# Tuning a nanobody against a TrmB family regulator

The target, a TrmB family transcriptional regulator from a Thermoplasmata archaeon: MKRKCCCFTMEEQKSTKTLNRIFLDIFESRVKAKIYLYLLRREHDTSENIITYTGFYPSTVRKALFEMFEQNIVYRKKVKKNSKGNNPYTYYPVSPIKILRKYTKNIESKFNSVINKDGRYIKIKIEMGKGDKA

The starting nanobody: QVQLVESGGGLVQAGGSLRLSCAASGSTFSDYFMGWYRQAPGKQRDFLAVIFTDGGTYYADSVKGRFTISRDNAKNTAYLQMNSLKVEDTAVYYCAALDIDGTEPSYWGQGTQVTVSS

Predicted complex (target, then binder):
């Protein structure tokens, strides 16, 4: 019987909840947020496995993946198989920093379209921290 | 196997409207997502719109609000209503059928030319 430290379990639960909320806000879709987080943990997977392990209906997952691909939330590569017909795609999450940059650029644009009347505007810059962070 | 034939293309003035049709034959039409794409000379083929098997739709930002995709499963036909056309909408328009694994068109039509004049 394995025991887990409750500190680790609590940190994992808090982190997962926070990430779910962040991506729910960004994607405005519970389905897309859950698929994206699944792919972040699994690194990549096929639509069949995404359906199996998220528990959503197949059509719901396939619609979400189509939209997520067109929105550049995921990218995909064909999987080699010994089957006839089309090889299935495996889906990869676009990096979270790229997602965040796109999201903030959309907010910046919307905000500036309302307040930018006298040549003043807001510019949002996202930088990757490295090493000595506070 | 699905065969797709587009129709309804032609010359139209800017601000005008066109309705494209995509007649499907072969396999069960209702099992496919149906999509519209376009390709301007020297450019890549661009996604425009998709209608899912449950009737839901998704549009590229460039055409949202101007174009409407629909389907009639009884007639095995998909449609693209294009309103408020612009010169930059000039392209060859392609109908596509995507199998339910949903990720890449499996079948394409031959294309129909749409030309928007100023």
């Amino acid at each position: 019987m394995k025991r887990k430290c409750c500190c680790f379990t609590m940190e994992e639960q808090k982190s997962t909840k926070t990430l779910n909320r962040i991506f729910l806000d960004i994607f405005e879709s519970r389905v897309k947020a859950k698929i994206y987080l699944y792919l972040l943990r699994r690194e990549h997977d096929t639509s069949e496995n995404i359906i199996t392990y998220t528990g959503f209906y197949p059509s719901t997952v396939r619609k979400a993946l189509f939209e997520m691909f067109e929105q550049n939330i995921v990218y995909r590569k064909k999987v080699k198989k010994n089957s006839k017909g089309n090889n299935p795609y495996t889906y990869y999450p676009v990096s979270p920093i790229k997602i965040l940059r796109k999201y903030t650029k959309n907010i910046e644009s919307k905000f500036n379209s309302v307040i930018n009347k006298d040549g003043r505007y807001i510019k949002i810059k996202i930088e990757m921290g490295k090493g000595d962070k506070a | 196997q699905v065969q797709l034939v587009e129709s309804g293309g032609g010359l139209v003035q800017a601000g005008g409207s066109l309705r494209l049709s995509c007649a499907a034959s072969g396999s069960t039409f209702s099992d496919y997502f149906m999509g519209w794409y376009r390709q301007a000379p020297g450019k890549q083929r661009d996604f425009l719109a998709v209608i899912f098997t449950d009737g839901g739709t998704y549009y590229a930002d460039s055409v949202k609000g101007r174009f409407t995709i629909s389907r009639d499963n009884a007639k095995n036909t998909a449609y693209l209503q294009m309103n408020s056309l612009k010169v930059e909408d000039t392209a060859v328009y392609y109908c596509a059928a995507l199998d339910i694994d949903g990720t890449e068109p499996s079948y394409w039509g031959q294309g129909t030319q749409v030309t928007v004049s100023s």

The site combines a helical surface, including target R62, K63, F66, E67, E70 and Q71, with strands carrying R76, K78, Y89 and Y91. The binder's CDR2 and framework F47 meet the helical part, while CDR3 also reaches the strands. Numbering runs sequentially along each chain and follows no antibody scheme. Every structure and binding outcome here is computed rather than measured.

Each mutant is made from, and compared with, the parent sequence, meaning the best design so far.

## 1. S106T

Problem: Binder S106, in CDR3, only grazes target N86. What does S106T do to the predicted strength of the complex?

Solution: Nothing notable, so the parent sequence stays. Threonine also just grazes N86, suggesting a peripheral position. Elsewhere, binder F52 gains contact with target E67.

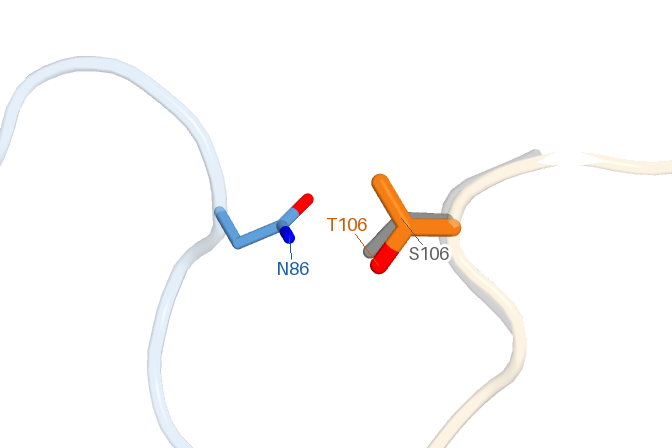
S106T near target N86, with the old side chain gray, the new one orange and target residues blue. Here and below, any dashes link polar atoms that lie close in one sampled model; the description keeps to bonds found in a majority of the models.

## 2. I100R

Problem: Binder I100, in CDR3, has a backbone hydrogen bond with target R62. Is the I100R mutant predicted to hold the target more tightly?

Solution: Seemingly not; its grip stays similar, and I100 remains. The hydrogen bond persists, plausibly because it needs no particular side chain here. Binder F33 also settles against target K63.

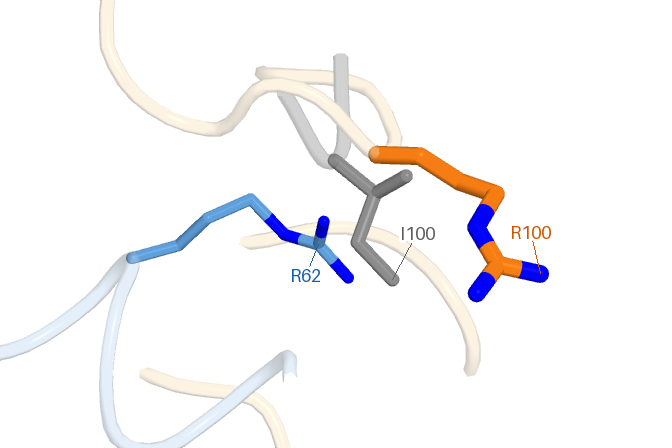
I100R beside target R62.

## 3. D54N

Problem: Binder D54, in CDR2, rests against target K63 and forms a salt bridge with it. Does D54N outperform the parent sequence in predicted binding?

Solution: No, it underperforms and is dropped. No reliable pose emerges. Asparagine keeps the size but loses the charge, which suggests that the salt bridge matters.

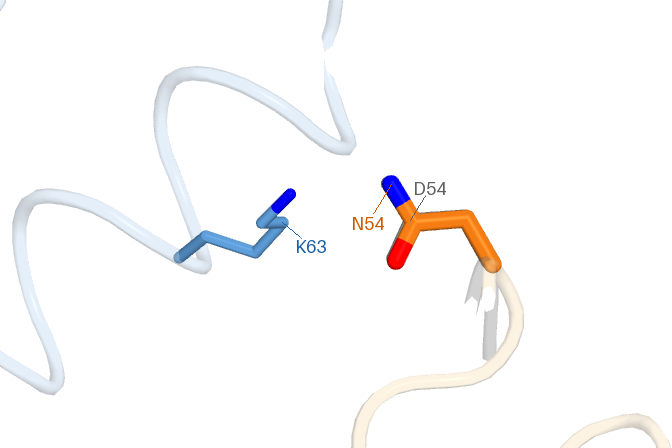
D54N overlaid on the parent's pose, with target K63.

## 4. Y58K

Problem: Binder Y58, in CDR2, lies against target E67, E70 and Q71. Does Y58K push predicted affinity up or down?

Solution: Down, so Y58 stays. The mutant's placement is uncertain. Lysine might seem a natural partner for the glutamates, but its charge apparently cannot replace the ring's broad packing surface.

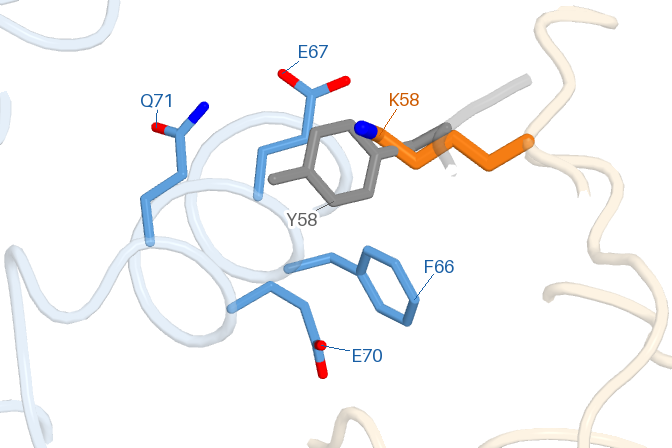
Y58K with target F66, E67, E70 and Q71.

## 5. G102L

Problem: Binder G102, in CDR3, makes only glancing contact with target F66. How does G102L look for binding?

Solution: Promising: predicted binding improves, and G102L joins the parent sequence. The leucine brushes target R76, K78, N86, N87, P88, Y89 and Y91, while binder T103 gains packing against target R62. Such light contacts explain little; replacing flexible glycine may help shape the loop.

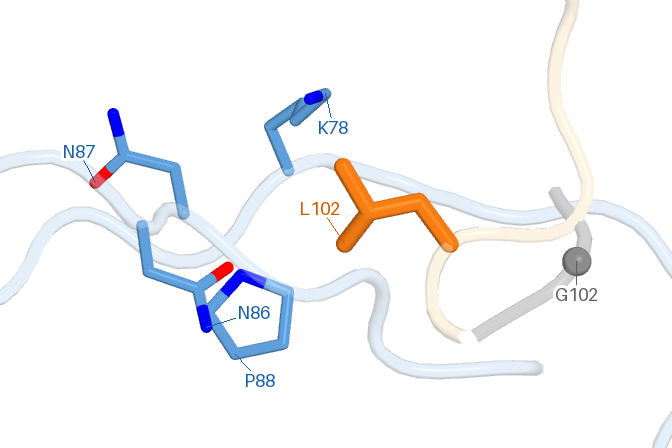
G102L with target K78, N86, N87 and P88.

## 6. I100L

Problem: Binder I100 still has its backbone hydrogen bond with target R62. What does I100L do to the modelled strength of the complex?

Solution: It probably weakens it, and is not kept. The hydrogen bond survives, so the contacts leave this result unexplained.

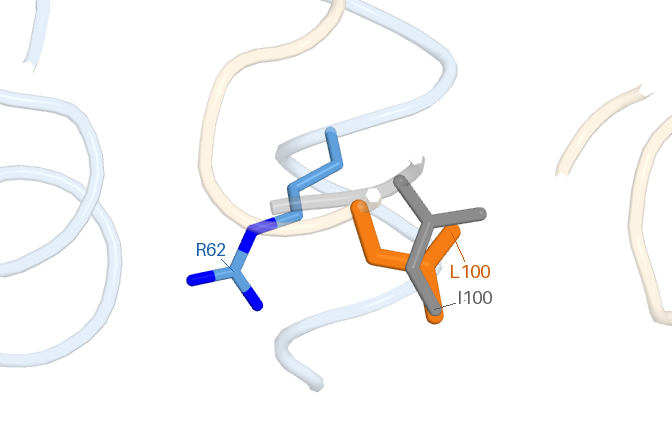
I100L beside target R62.

## 7. Y58R

Problem: Binder Y58 now leans on target E67 and Q71 and hydrogen-bonds to Q71. Is the Y58R mutant expected to hold on more tightly?

Solution: Seemingly not; its grip loosens greatly, and Y58 stays. No dependable pose is found. As with lysine, a flexible positive side chain appears to be a poor substitute for the ring.

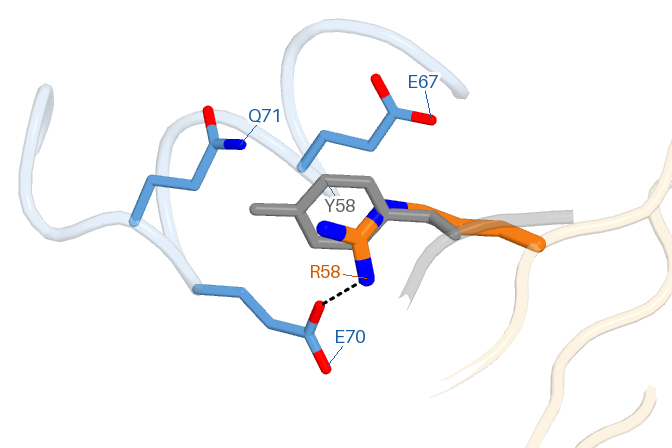
Y58R with target E67, E70 and Q71.

## 8. F33S

Problem: Binder F33, in CDR1, scarcely reaches target K63. Does F33S outperform the parent sequence in predicted binding?

Solution: It does, and is carried forward. Serine makes no lasting target contact, but binder L102 now nestles against target R62 and K63 as well as F66. Binder T103 gains packing with target Y89, giving up its packing with R62 and its hydrogen bonds to R76 and Y91. Removing the bulky ring may give the leucine room to reach the helix.

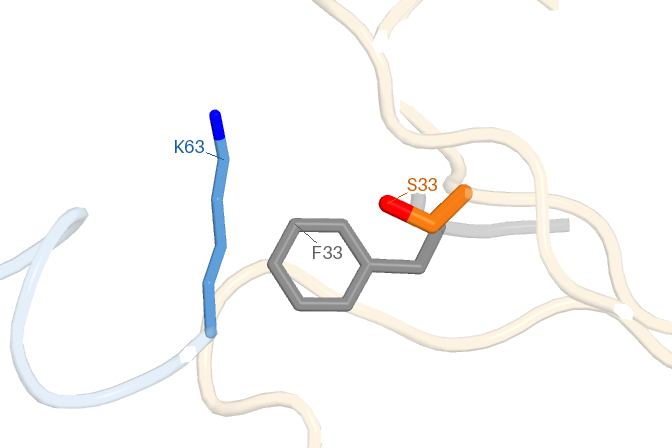
F33S near target K63.

## 9. F52N

Problem: Binder F52, in CDR2, presses against target K63 and F66. Does F52N push computed affinity up or down?

Solution: Sharply down, so F52 stays. The mutant cannot be placed with confidence. A small polar amide probably cannot cover the target's aromatic ring and the carbon chain of its lysine as phenylalanine does.

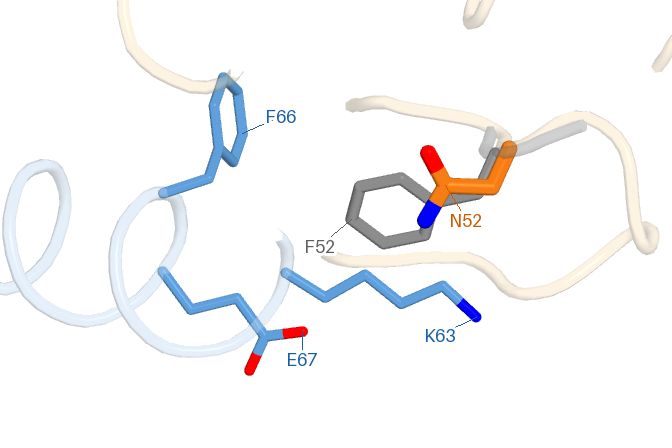
F52N overlaid on the parent's pose, with target K63, F66 and E67.

## 10. Y58L

Problem: Binder Y58 continues to rest on target E67 and Q71. How does Y58L look for binding?

Solution: Poor; predicted binding deteriorates severely, and the mutation is dropped. The pose is unresolved. With leucine losing alongside lysine and arginine, the position seems to need tyrosine's flat ring, its hydroxyl or both.

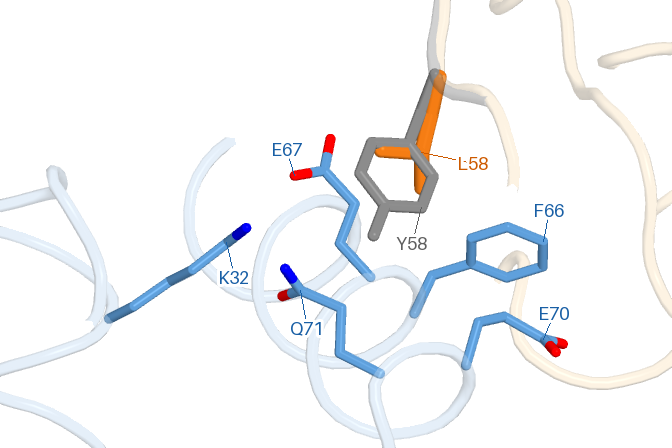
Y58L overlaid on the parent's pose, with target K32, F66, E67, E70 and Q71.

## 11. L102G

Problem: Binder L102 sits against target R62, K63 and F66. What does the reversion L102G do to the predicted strength of the complex?

Solution: It weakens it greatly, so L102 stays. No convincing pose remains. Glycine offers no side chain for packing and probably loosens the loop, which may matter more now that binder F33 is gone.

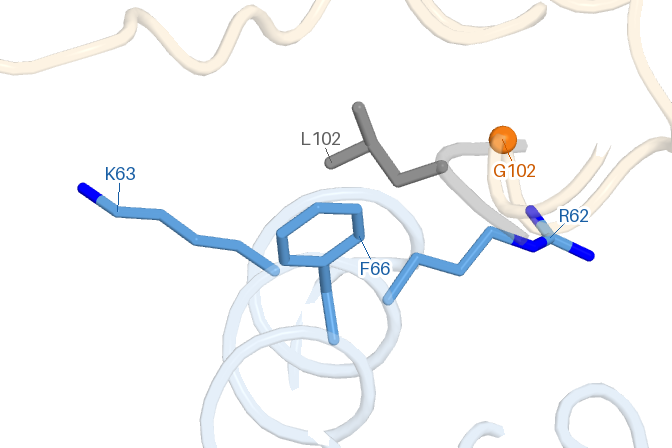
L102G with target R62, K63 and F66.

## 12. L102W

Problem: L102W puts a large aromatic group where the binder's leucine meets target R62, K63 and F66. Is this mutant predicted to grip more tightly?

Solution: Seemingly not; its grip loosens drastically, and the parent sequence stands. Its position on the target is uncertain, but tryptophan may be too bulky for the space.

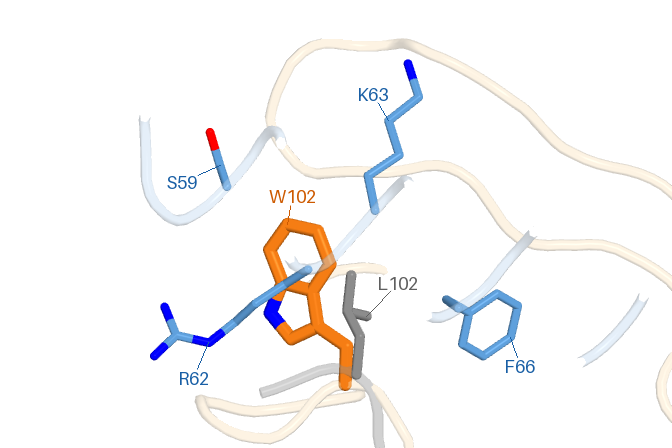
L102W with target S59, R62, K63 and F66.

## 13. L102I

Problem: L102I swaps the same leucine, against target R62, K63 and F66, for its isomer. Does it outperform the parent sequence in modelled binding?

Solution: No, it falls far short and is discarded. No trustworthy pose results. Isoleucine branches closer to the backbone, so, taken with glycine and tryptophan, it suggests that shape matters here as well as size and hydrophobicity.

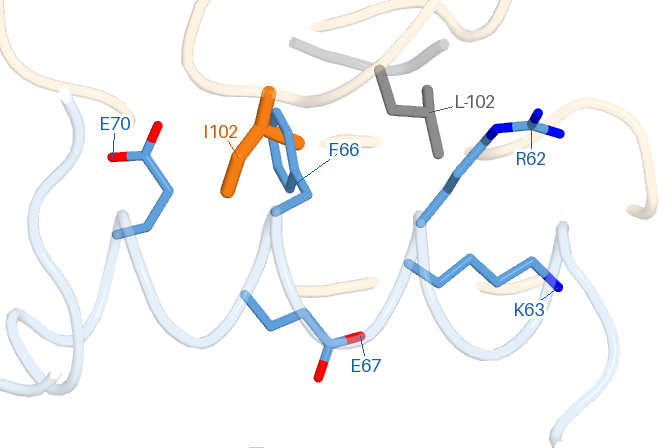
L102I overlaid on the parent's pose, with target R62, K63, F66, E67 and E70.

## 14. F52E

Problem: Binder F52 covers target K63 and F66. Does F52E push expected affinity up or down?

Solution: Far down, and F52 remains. The mutant has no reliable pose. Glutamate could in principle pair with K63, but like asparagine it removes the aromatic surface that this spot appears to need.

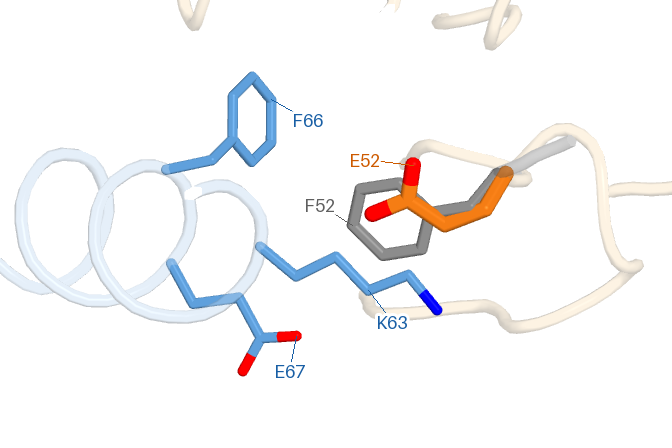
F52E overlaid on the parent's pose, with target K63, F66 and E67.

## 15. L98A

Problem: Binder L98, in CDR3, leans against target F66. How does L98A look for binding?

Solution: Poor; predicted binding deteriorates steeply, so L98 is retained. The pose becomes uncertain. Alanine is probably too short to reach F66, leaving a gap in the hydrophobic cluster around it.

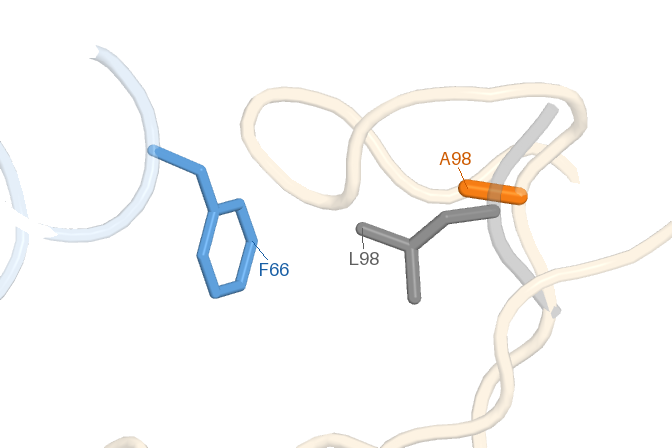
L98A overlaid on the parent's pose, with target F66.

## 16. I100K

Problem: Binder I100 now only skims target R62. What does I100K do to the computed strength of the complex?

Solution: It strengthens it, and I100K enters the parent sequence. Lysine also only skims R62, so the contacts do not explain the gain. Arginine's neutral result came in an earlier parent sequence, leaving the role of charge open.

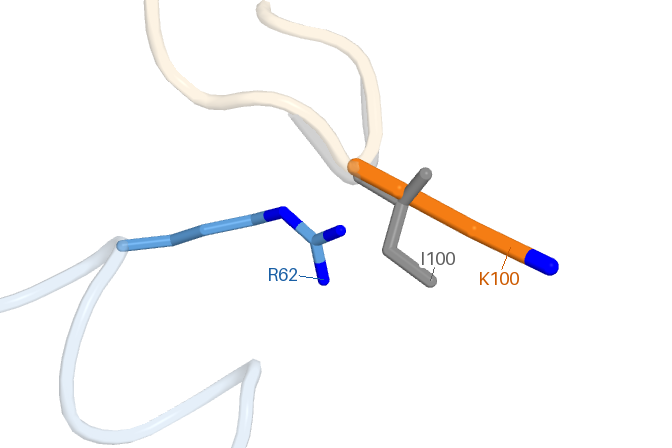
I100K beside target R62.

## 17. K100M

Problem: Binder K100 has only slight contact with target R62. Is the K100M mutant predicted to hold on more tightly?

Solution: Seemingly not; its grip loosens, and K100 stays. Methionine settles on target K63 and F66, while binder L102 loses its packing against target R62, K63 and F66. Binder T103 gains packing with target R62 and a hydrogen bond to Y91. Methionine appears to compete with the leucine for the same patch, making its new contacts a poor trade.

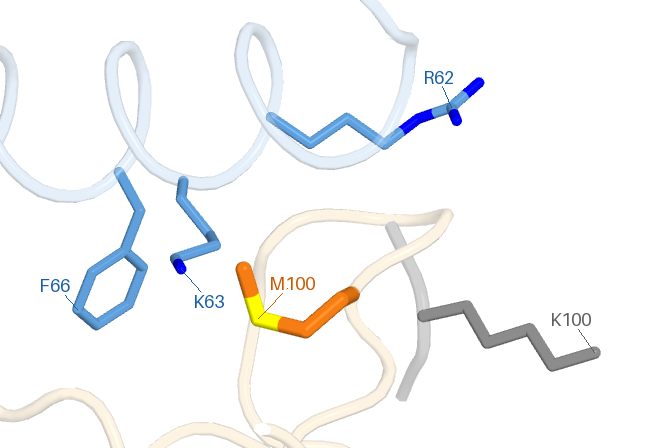
K100M with target R62, K63 and F66.

## What this target wants

The best design is F33S+I100K+G102L, with a confidently modelled interface and far better predicted binding than the start.

Its sequence: QVQLVESGGGLVQAGGSLRLSCAASGSTFSDYSMGWYRQAPGKQRDFLAVIFTDGGTYYADSVKGRFTISRDNAKNTAYLQMNSLKVEDTAVYYCAALDKDLTEPSYWGQGTQVTVSS

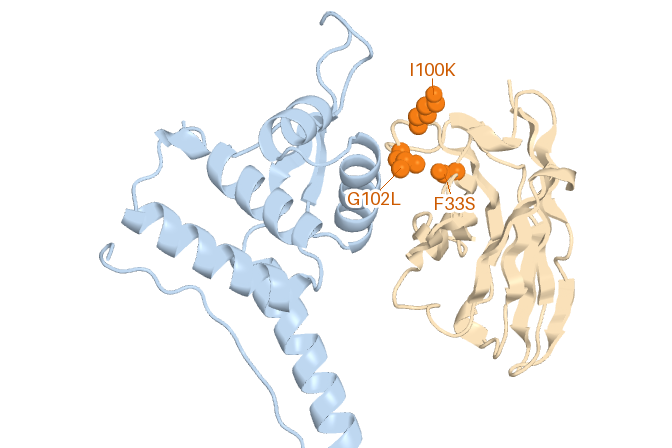
The final complex, with the target pale blue, the binder pale orange and side chains that differ from the start as orange spheres.

The predictions favor a hydrophobic cluster around target F66, built from binder F47, V50, F52, L98 and L102, although F47 and V50 are untested. Within it, they prefer an aromatic ring at 52 and leucine at 98 and 102. Beside it, they favor a negative charge at binder 54 for target K63, and tyrosine at binder 58 against target E67 and Q71.

Other untested residues complete the modelled interface. Binder D101 forms a salt bridge with target R62, and binder E104 with target K78. Binder T103 has a backbone hydrogen bond with target R76, and both T103 and E104 lie against target Y89.

The predictions also favor serine at binder 33 and lysine at 100, perhaps because both leave L102 room against the helix. They argue against neutralizing D54, making 52 polar, shortening L98, trading Y58 for a positive or aliphatic side chain, and reshaping or displacing L102.